User: The target is a cupin domain-containing protein from Halobacteriales: MERTRLDFDRYFEVVMETEEAQVAEMTVGPGEHVGGPDNYHADSDQWLFVVSGTGVVTVDGEEERVETGDLLRIDSGERHGIENGGEAPLQTLNLYTPPR

The starting binder is a nanobody: EVQLVESGGGLVQPGGSLRLSCAASGFTLSEYGMSWVRQAPGKGLEWIGRILSSGILNYNPSLKSLVTISRDNSKNTLYLQMNSLRAEDTATYYCARENSFGITGPGSIDGLDYWGQGTTVTVSS

Computed backbone of the complex, before any changes:
Amino acid sequence: MERTRLDFDRYFEVVMETEEAQVAEMTVGPGEHVGGPDNYHADSDQWLFVVSGTGVVTVDGEEERVETGDLLRIDSGERHGIENGGEAPLQTLNLYTPPR
Amino acid sequence: EVQLVESGGGLVQPGGSLRLSCAASGFTLSEYGMSWVRQAPGKGLEWIGRILSSGILNYNPSLKSLVTISRDNSKNTLYLQMNSLRAEDTATYYCARENSFGITGPGSIDGLDYWGQGTTVTVSS
């Protein structure tokens, strides 16, 4: 068993990884955005869980508002970005299968 | 190929207004964060504000009462409306595209990857 506590002290940090999966924490601060229409993962699916906060996730041009407790799967090859228009940090846990 | 072309600059009297345009080609403007930045003669770059792909707007607090950013997606064009202009607003005004990798926040100059040539605004005192 491997255990860690998420502290969200960086924009992006891989917190666990196996041959099959990579787990990372990510923080998008107020007014920040990450990714966009040129951003995709060629070989990995991304599972994004919102630990805290709100934001707008755009996948292949389709916008989805997200909030605490939401879980998304972004398939390999899908172009995506995340925007935080709120006043609180958007904190997410991300699983990549296979690792990026 | 990505291009940004600003226009609408010129000479204006104090208290006047101008609308600047930024025509984008080679990409869909509404899919990216876009910023306006200015540089007064002999000064550094000053971030004015930006619009994100979702329509979220952020402004430099010191300029917020003077400026409005908008876009017309059918024309692939970004606008900067400036009102109540003062002599200190004399500058070259640039539009720039926010990068689509990593993380970029409001006020970021280093996060801007494509720039226009700029349009010059002169406010006579």

Where do they meet?

Reply: The site spans target strands carrying G31 to V34 and E83, and the loop from G35 to N39. The binder's CDR3 follows the first strand into that loop, CDR2 meets target E83, and CDR1 covers target P37 and D38. Numbering is sequential along each chain. All structures and outcomes here are computed predictions, not measurements.

User: Each candidate builds on the best design so far, the parent sequence. Binder F101, in CDR3, rests against target D38. Would you expect F101P to destabilise the complex?

Reply: Yes, it is likely much less stable. No reliable binding arrangement emerges. Proline removes the aromatic ring and restricts the backbone, either of which could upset this loop.

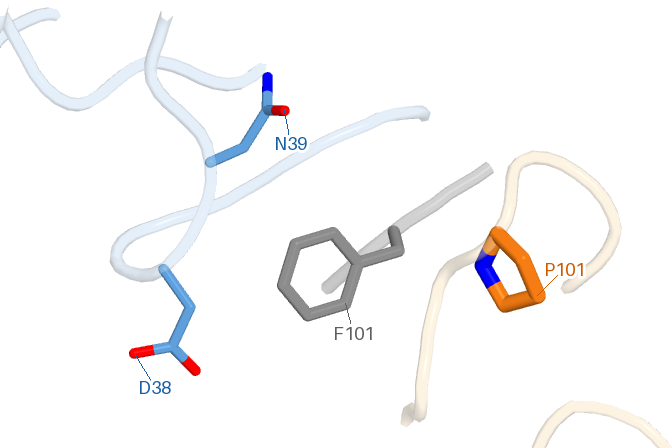
F101P is overlaid on the parent's pose near target D38 and N39, with the old side chain gray, the new orange and target residues blue. In every panel, a dashed line is a polar contact in that particular model; the text counts only contacts that most of the models share.

User: Binder T104, in CDR3, lies against target H33, and their backbones hydrogen-bond. Does T104L leave affinity intact?

Reply: No, predicted affinity drops sharply. The binder's placement becomes uncertain. Leucine's bulky, forked end may fit poorly beside that histidine.

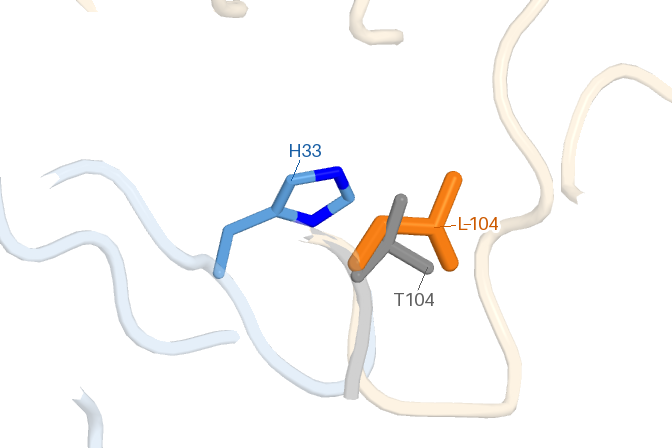
T104L beside target H33.

User: In CDR2, binder S54 hydrogen-bonds to target E83 through its backbone and side chain. Tell me whether S54N binds better or worse than the parent sequence.

Reply: Far worse, in the prediction. There is no dependable pose to inspect, but serine's short hydroxyl may reach the carboxylate in a way the longer amide cannot.

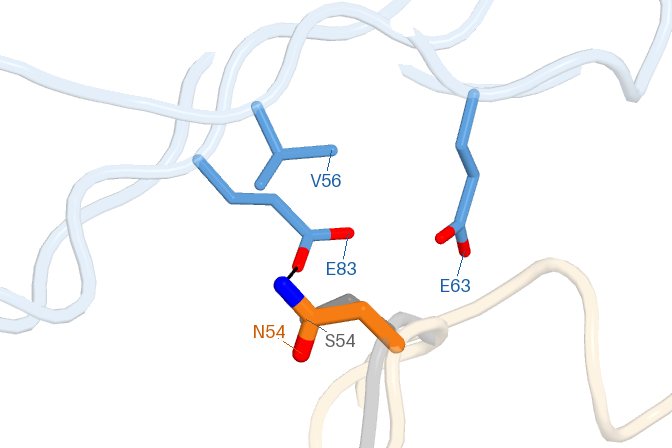
S54N with target V56, E63 and E83.

User: Is S54Y, replacing that same partner of target E83, a favourable substitution?

Reply: No, it is predicted to be unfavourable. Tyrosine leans on target V56, E63 and E83, but this position's hydrogen bonds disappear, as does the backbone bond from binder S53 to target E83. Added packing apparently cannot compensate.

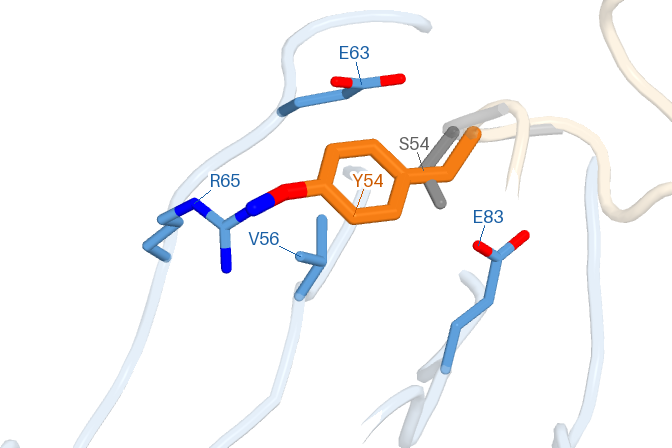
S54Y among target V56, E63, R65 and E83.

User: Binder N58, in CDR2, only grazes target G31. Would you keep N58H or drop it?

Reply: Either way; predicted binding hardly shifts. Histidine stays just as peripheral, which probably explains the tolerance. The parent sequence retains N58.

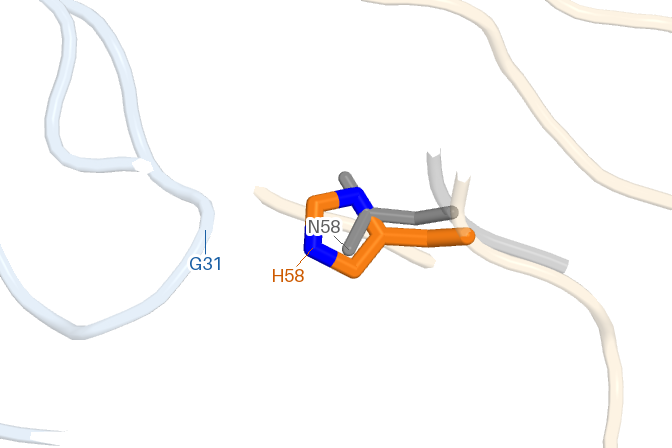
N58H near target G31.

User: Binder Y32, in CDR1, covers target P37 and D38 and hydrogen-bonds to the latter. Does Y32W bind less well than the parent sequence?

Reply: Yes, less well, as modelled. Tryptophan covers the same residues but lacks the hydroxyl and loses that bond. In CDR3, binder S100 loses its hydrogen bond to target D38, and binder G102 its backbone bond to target G35, while binder T104 trades packing for a hydrogen bond with target H33. The larger ring seems to disturb the neighbouring loop.

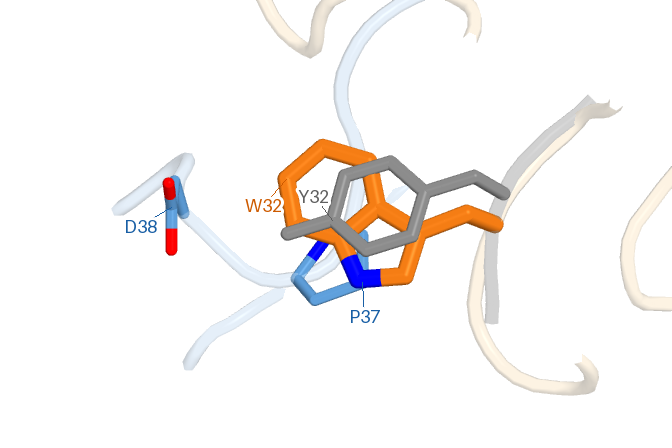
Y32W with target P37 and D38.

User: Back at binder T104, against target H33, would you expect T104Q to destabilise the complex?

Reply: No, stability likely stays about the same. Glutamine preserves the backbone bond and packing, perhaps because it is flexible enough to adapt. Binder S100 now touches target D38 without hydrogen-bonding to it. The parent sequence is still the starting one.

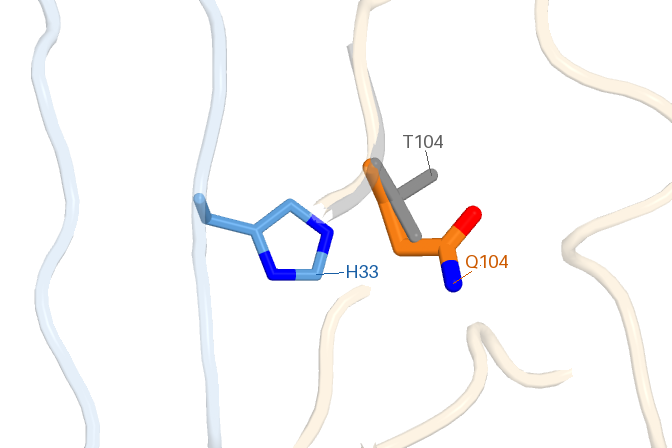
T104Q beside target H33.

User: Binder G105, in CDR3, just brushes target G31 and E32. Does G105S leave affinity intact?

Reply: Predicted affinity actually increases. Serine rests against target E32 and hydrogen-bonds to it, and binder P106 gains contact there too. A small hydroxyl probably suits this previously underused acidic residue. G105S joins the parent sequence.

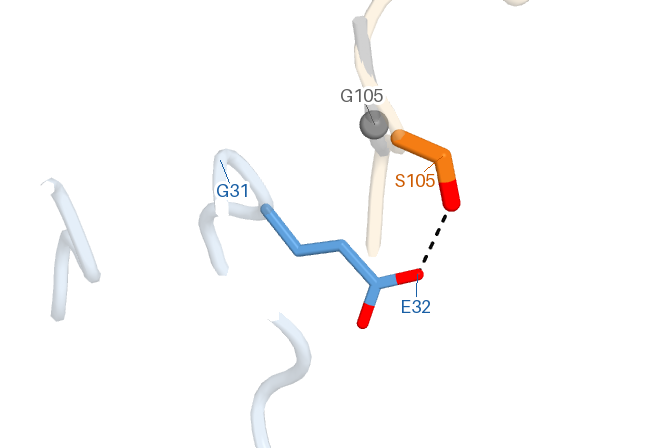
G105S with target G31 and E32.

User: Binder I103, in CDR3, nestles against target Y11, E32 and V34. Does I103N leave binding better or worse?

Reply: Much worse, by prediction. Asparagine still meets target Y11 and V34 but not E32, and binder Y32 stops packing against target D38. A polar amide is probably a poor match for this largely hydrophobic patch.

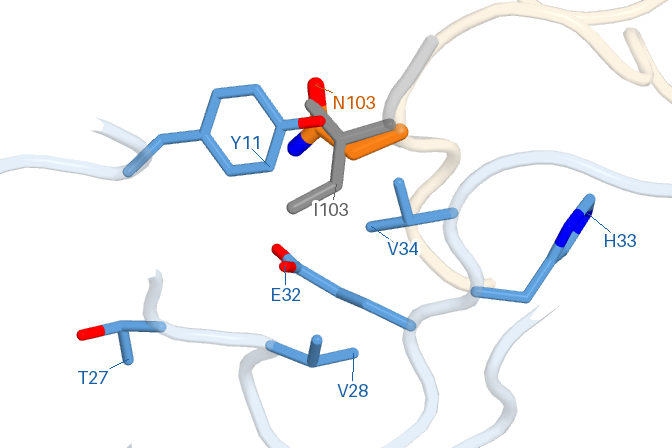
I103N among target residues including Y11, E32 and V34.

User: Binder S54 now touches target V56 while still bonding to target E83. Is S54Y favourable in this parent sequence?

Reply: No, the prediction is again unfavourable. Tyrosine contacts target V56 and E63 and this time keeps the backbone bond to target E83. The side-chain bond is still lost, suggesting that serine's hydroxyl matters in itself.

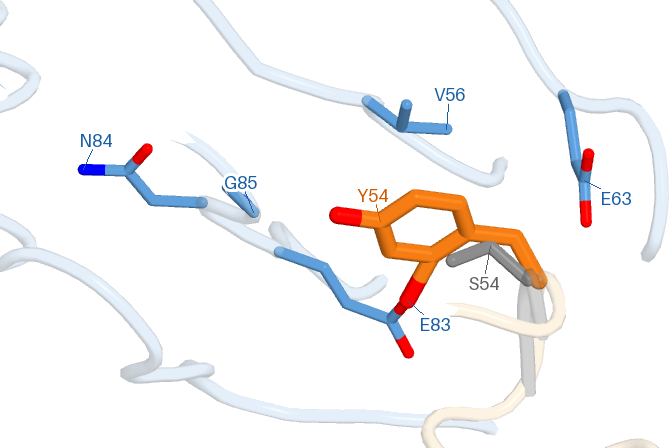
S54Y with target V56, E63, E83, N84 and G85.

User: Binder T104 still pairs with the backbone of target H33 and packs against that residue. Would you keep T104V or drop it?

Reply: Keep it; predicted binding improves. Valine preserves those contacts, and binder S100 gains packing against target D38. Valine has threonine's shape, with a methyl replacing the hydroxyl. Given leucine's poor result and glutamine's neutral one, albeit before G105S, the benefit probably needs compactness as well as hydrophobicity. T104V is carried forward.

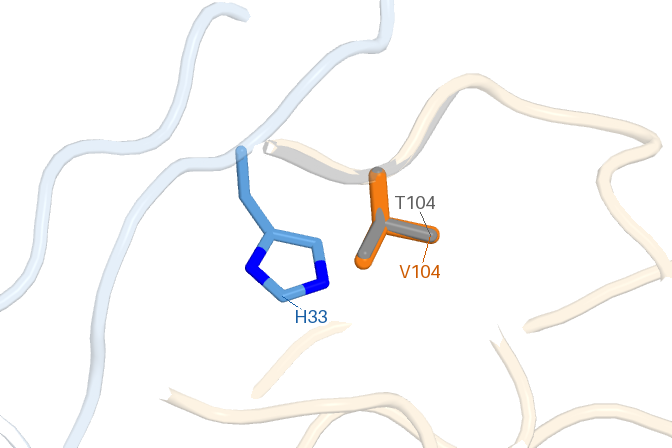
T104V beside target H33.

User: Binder S100, in CDR3, touches target G36 and D38, bonding backbone to backbone with the first and through its hydroxyl with the second. Does S100Y bind less well?

Reply: Yes, far less well in the prediction. Tyrosine spreads over target H33, G35, G36 and P37 without those bonds. Binder R97 loses its salt bridge to target D38, binder G102 loses its backbone bond to target G35, and binder I103 exchanges target V34 for V28. The bulky ring probably pushes CDR3 out of position.

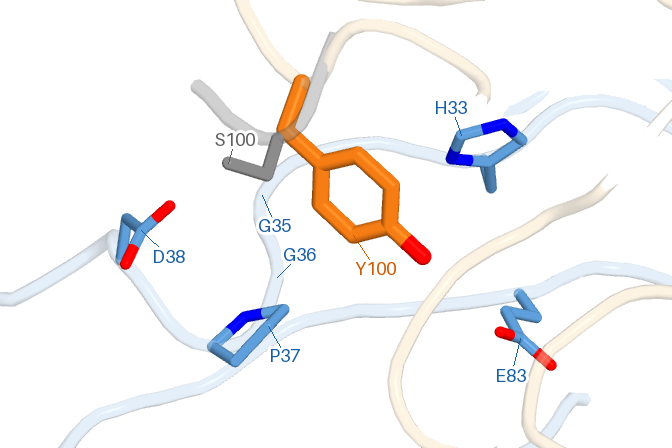
S100Y among target residues including H33, G36 and D38.

User: Binder R50, in CDR2, hydrogen-bonds to the backbone of target G31. Would you expect R50N to destabilise the complex?

Reply: No, the complex is likely stabilised. Binder N50 makes no consistent target contact, but binder N58 takes over bonding to target G31, while binder S53 loses its side-chain bond to target E83. These contacts do not clearly explain the gain; removing the long arginine may let neighbours settle. R50N enters the parent sequence.

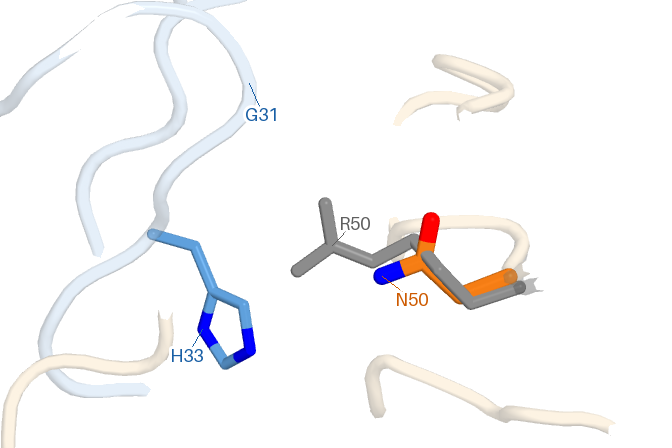
R50N with target G31 and H33.

User: Binder F101 still rests on target D38. Does F101Y leave affinity intact?

Reply: Yes, computed affinity is about the same. Tyrosine makes the same contact, so its hydroxyl seems to add little. The parent sequence keeps F101.

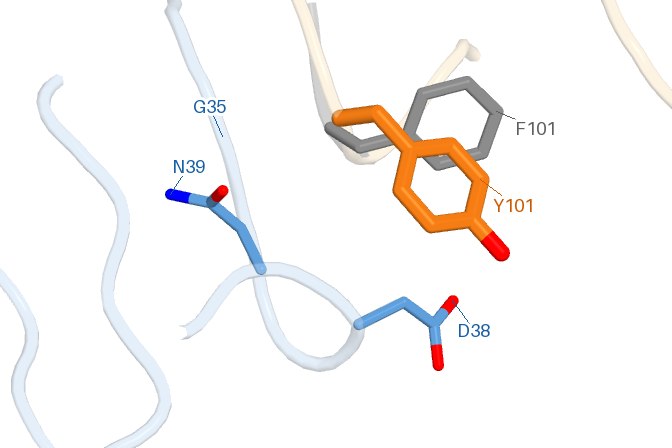
F101Y near target G35, D38 and N39.

User: At that same contact with target D38, tell me whether the F101L candidate binds better or worse.

Reply: Far worse, as predicted. The binder cannot be placed with confidence. Leucine is hydrophobic too, so the flat aromatic ring may be what counts.

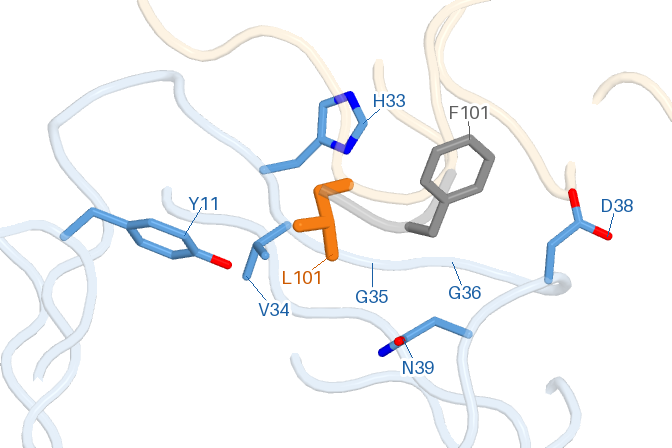
F101L is overlaid on the parent's pose, with target residues including G35, D38 and N39.

User: Is F101W, again replacing the phenylalanine against target D38, favourable?

Reply: It is predicted to be neutral. Tryptophan only skims target G35, D38 and N39, so direct contact does not explain the tolerance. An aromatic ring here may help shape CDR3. F101 stays.

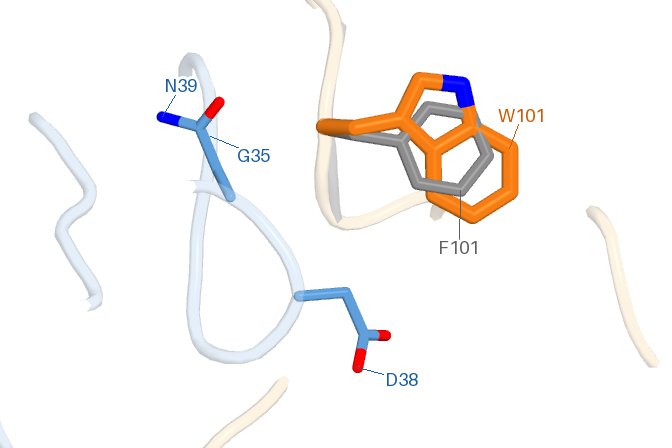
F101W near target G35, D38 and N39.

User: Which candidate is best overall?

Reply: R50N/T104V/G105S, which has a confidently modelled interface and is predicted to bind far better than the starting design.

Its sequence is: EVQLVESGGGLVQPGGSLRLSCAASGFTLSEYGMSWVRQAPGKGLEWIGNILSSGILNYNPSLKSLVTISRDNSKNTLYLQMNSLRAEDTATYYCARENSFGIVSPGSIDGLDYWGQGTTVTVSS

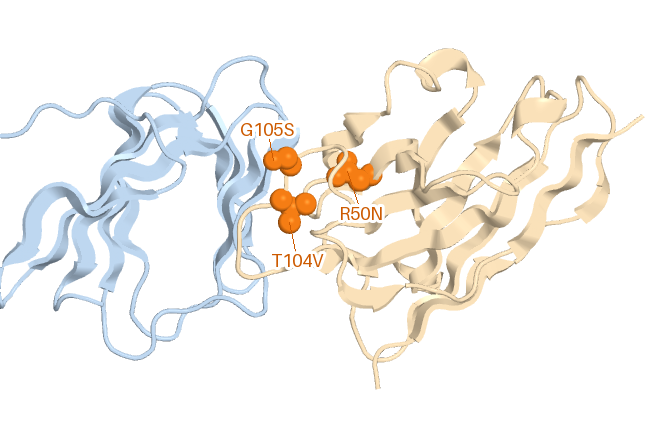
The final complex shows the target in pale blue and the binder in pale orange, with the R50N/T104V/G105S side chains as orange spheres.

User: What does this target want from a binder?

Reply: The predictions favour a CDR3 whose backbone bonds to target H33, G35 and G36, with hydroxyls placed against the surrounding acids: binder Y32 and S100 at target D38, binder S54 at target E83, and binder S105 at target E32. Binder R97 adds a salt bridge to target D38.

On the binder, they also favour hydrophobic I103 against target Y11 and V34, compact valine at 104, an aromatic ring at 101, and asparagine over arginine at 50. They argue against enlarging S54 or S100, tryptophan at 32, a polar amide at 103, leucine at 104, and proline or leucine at 101.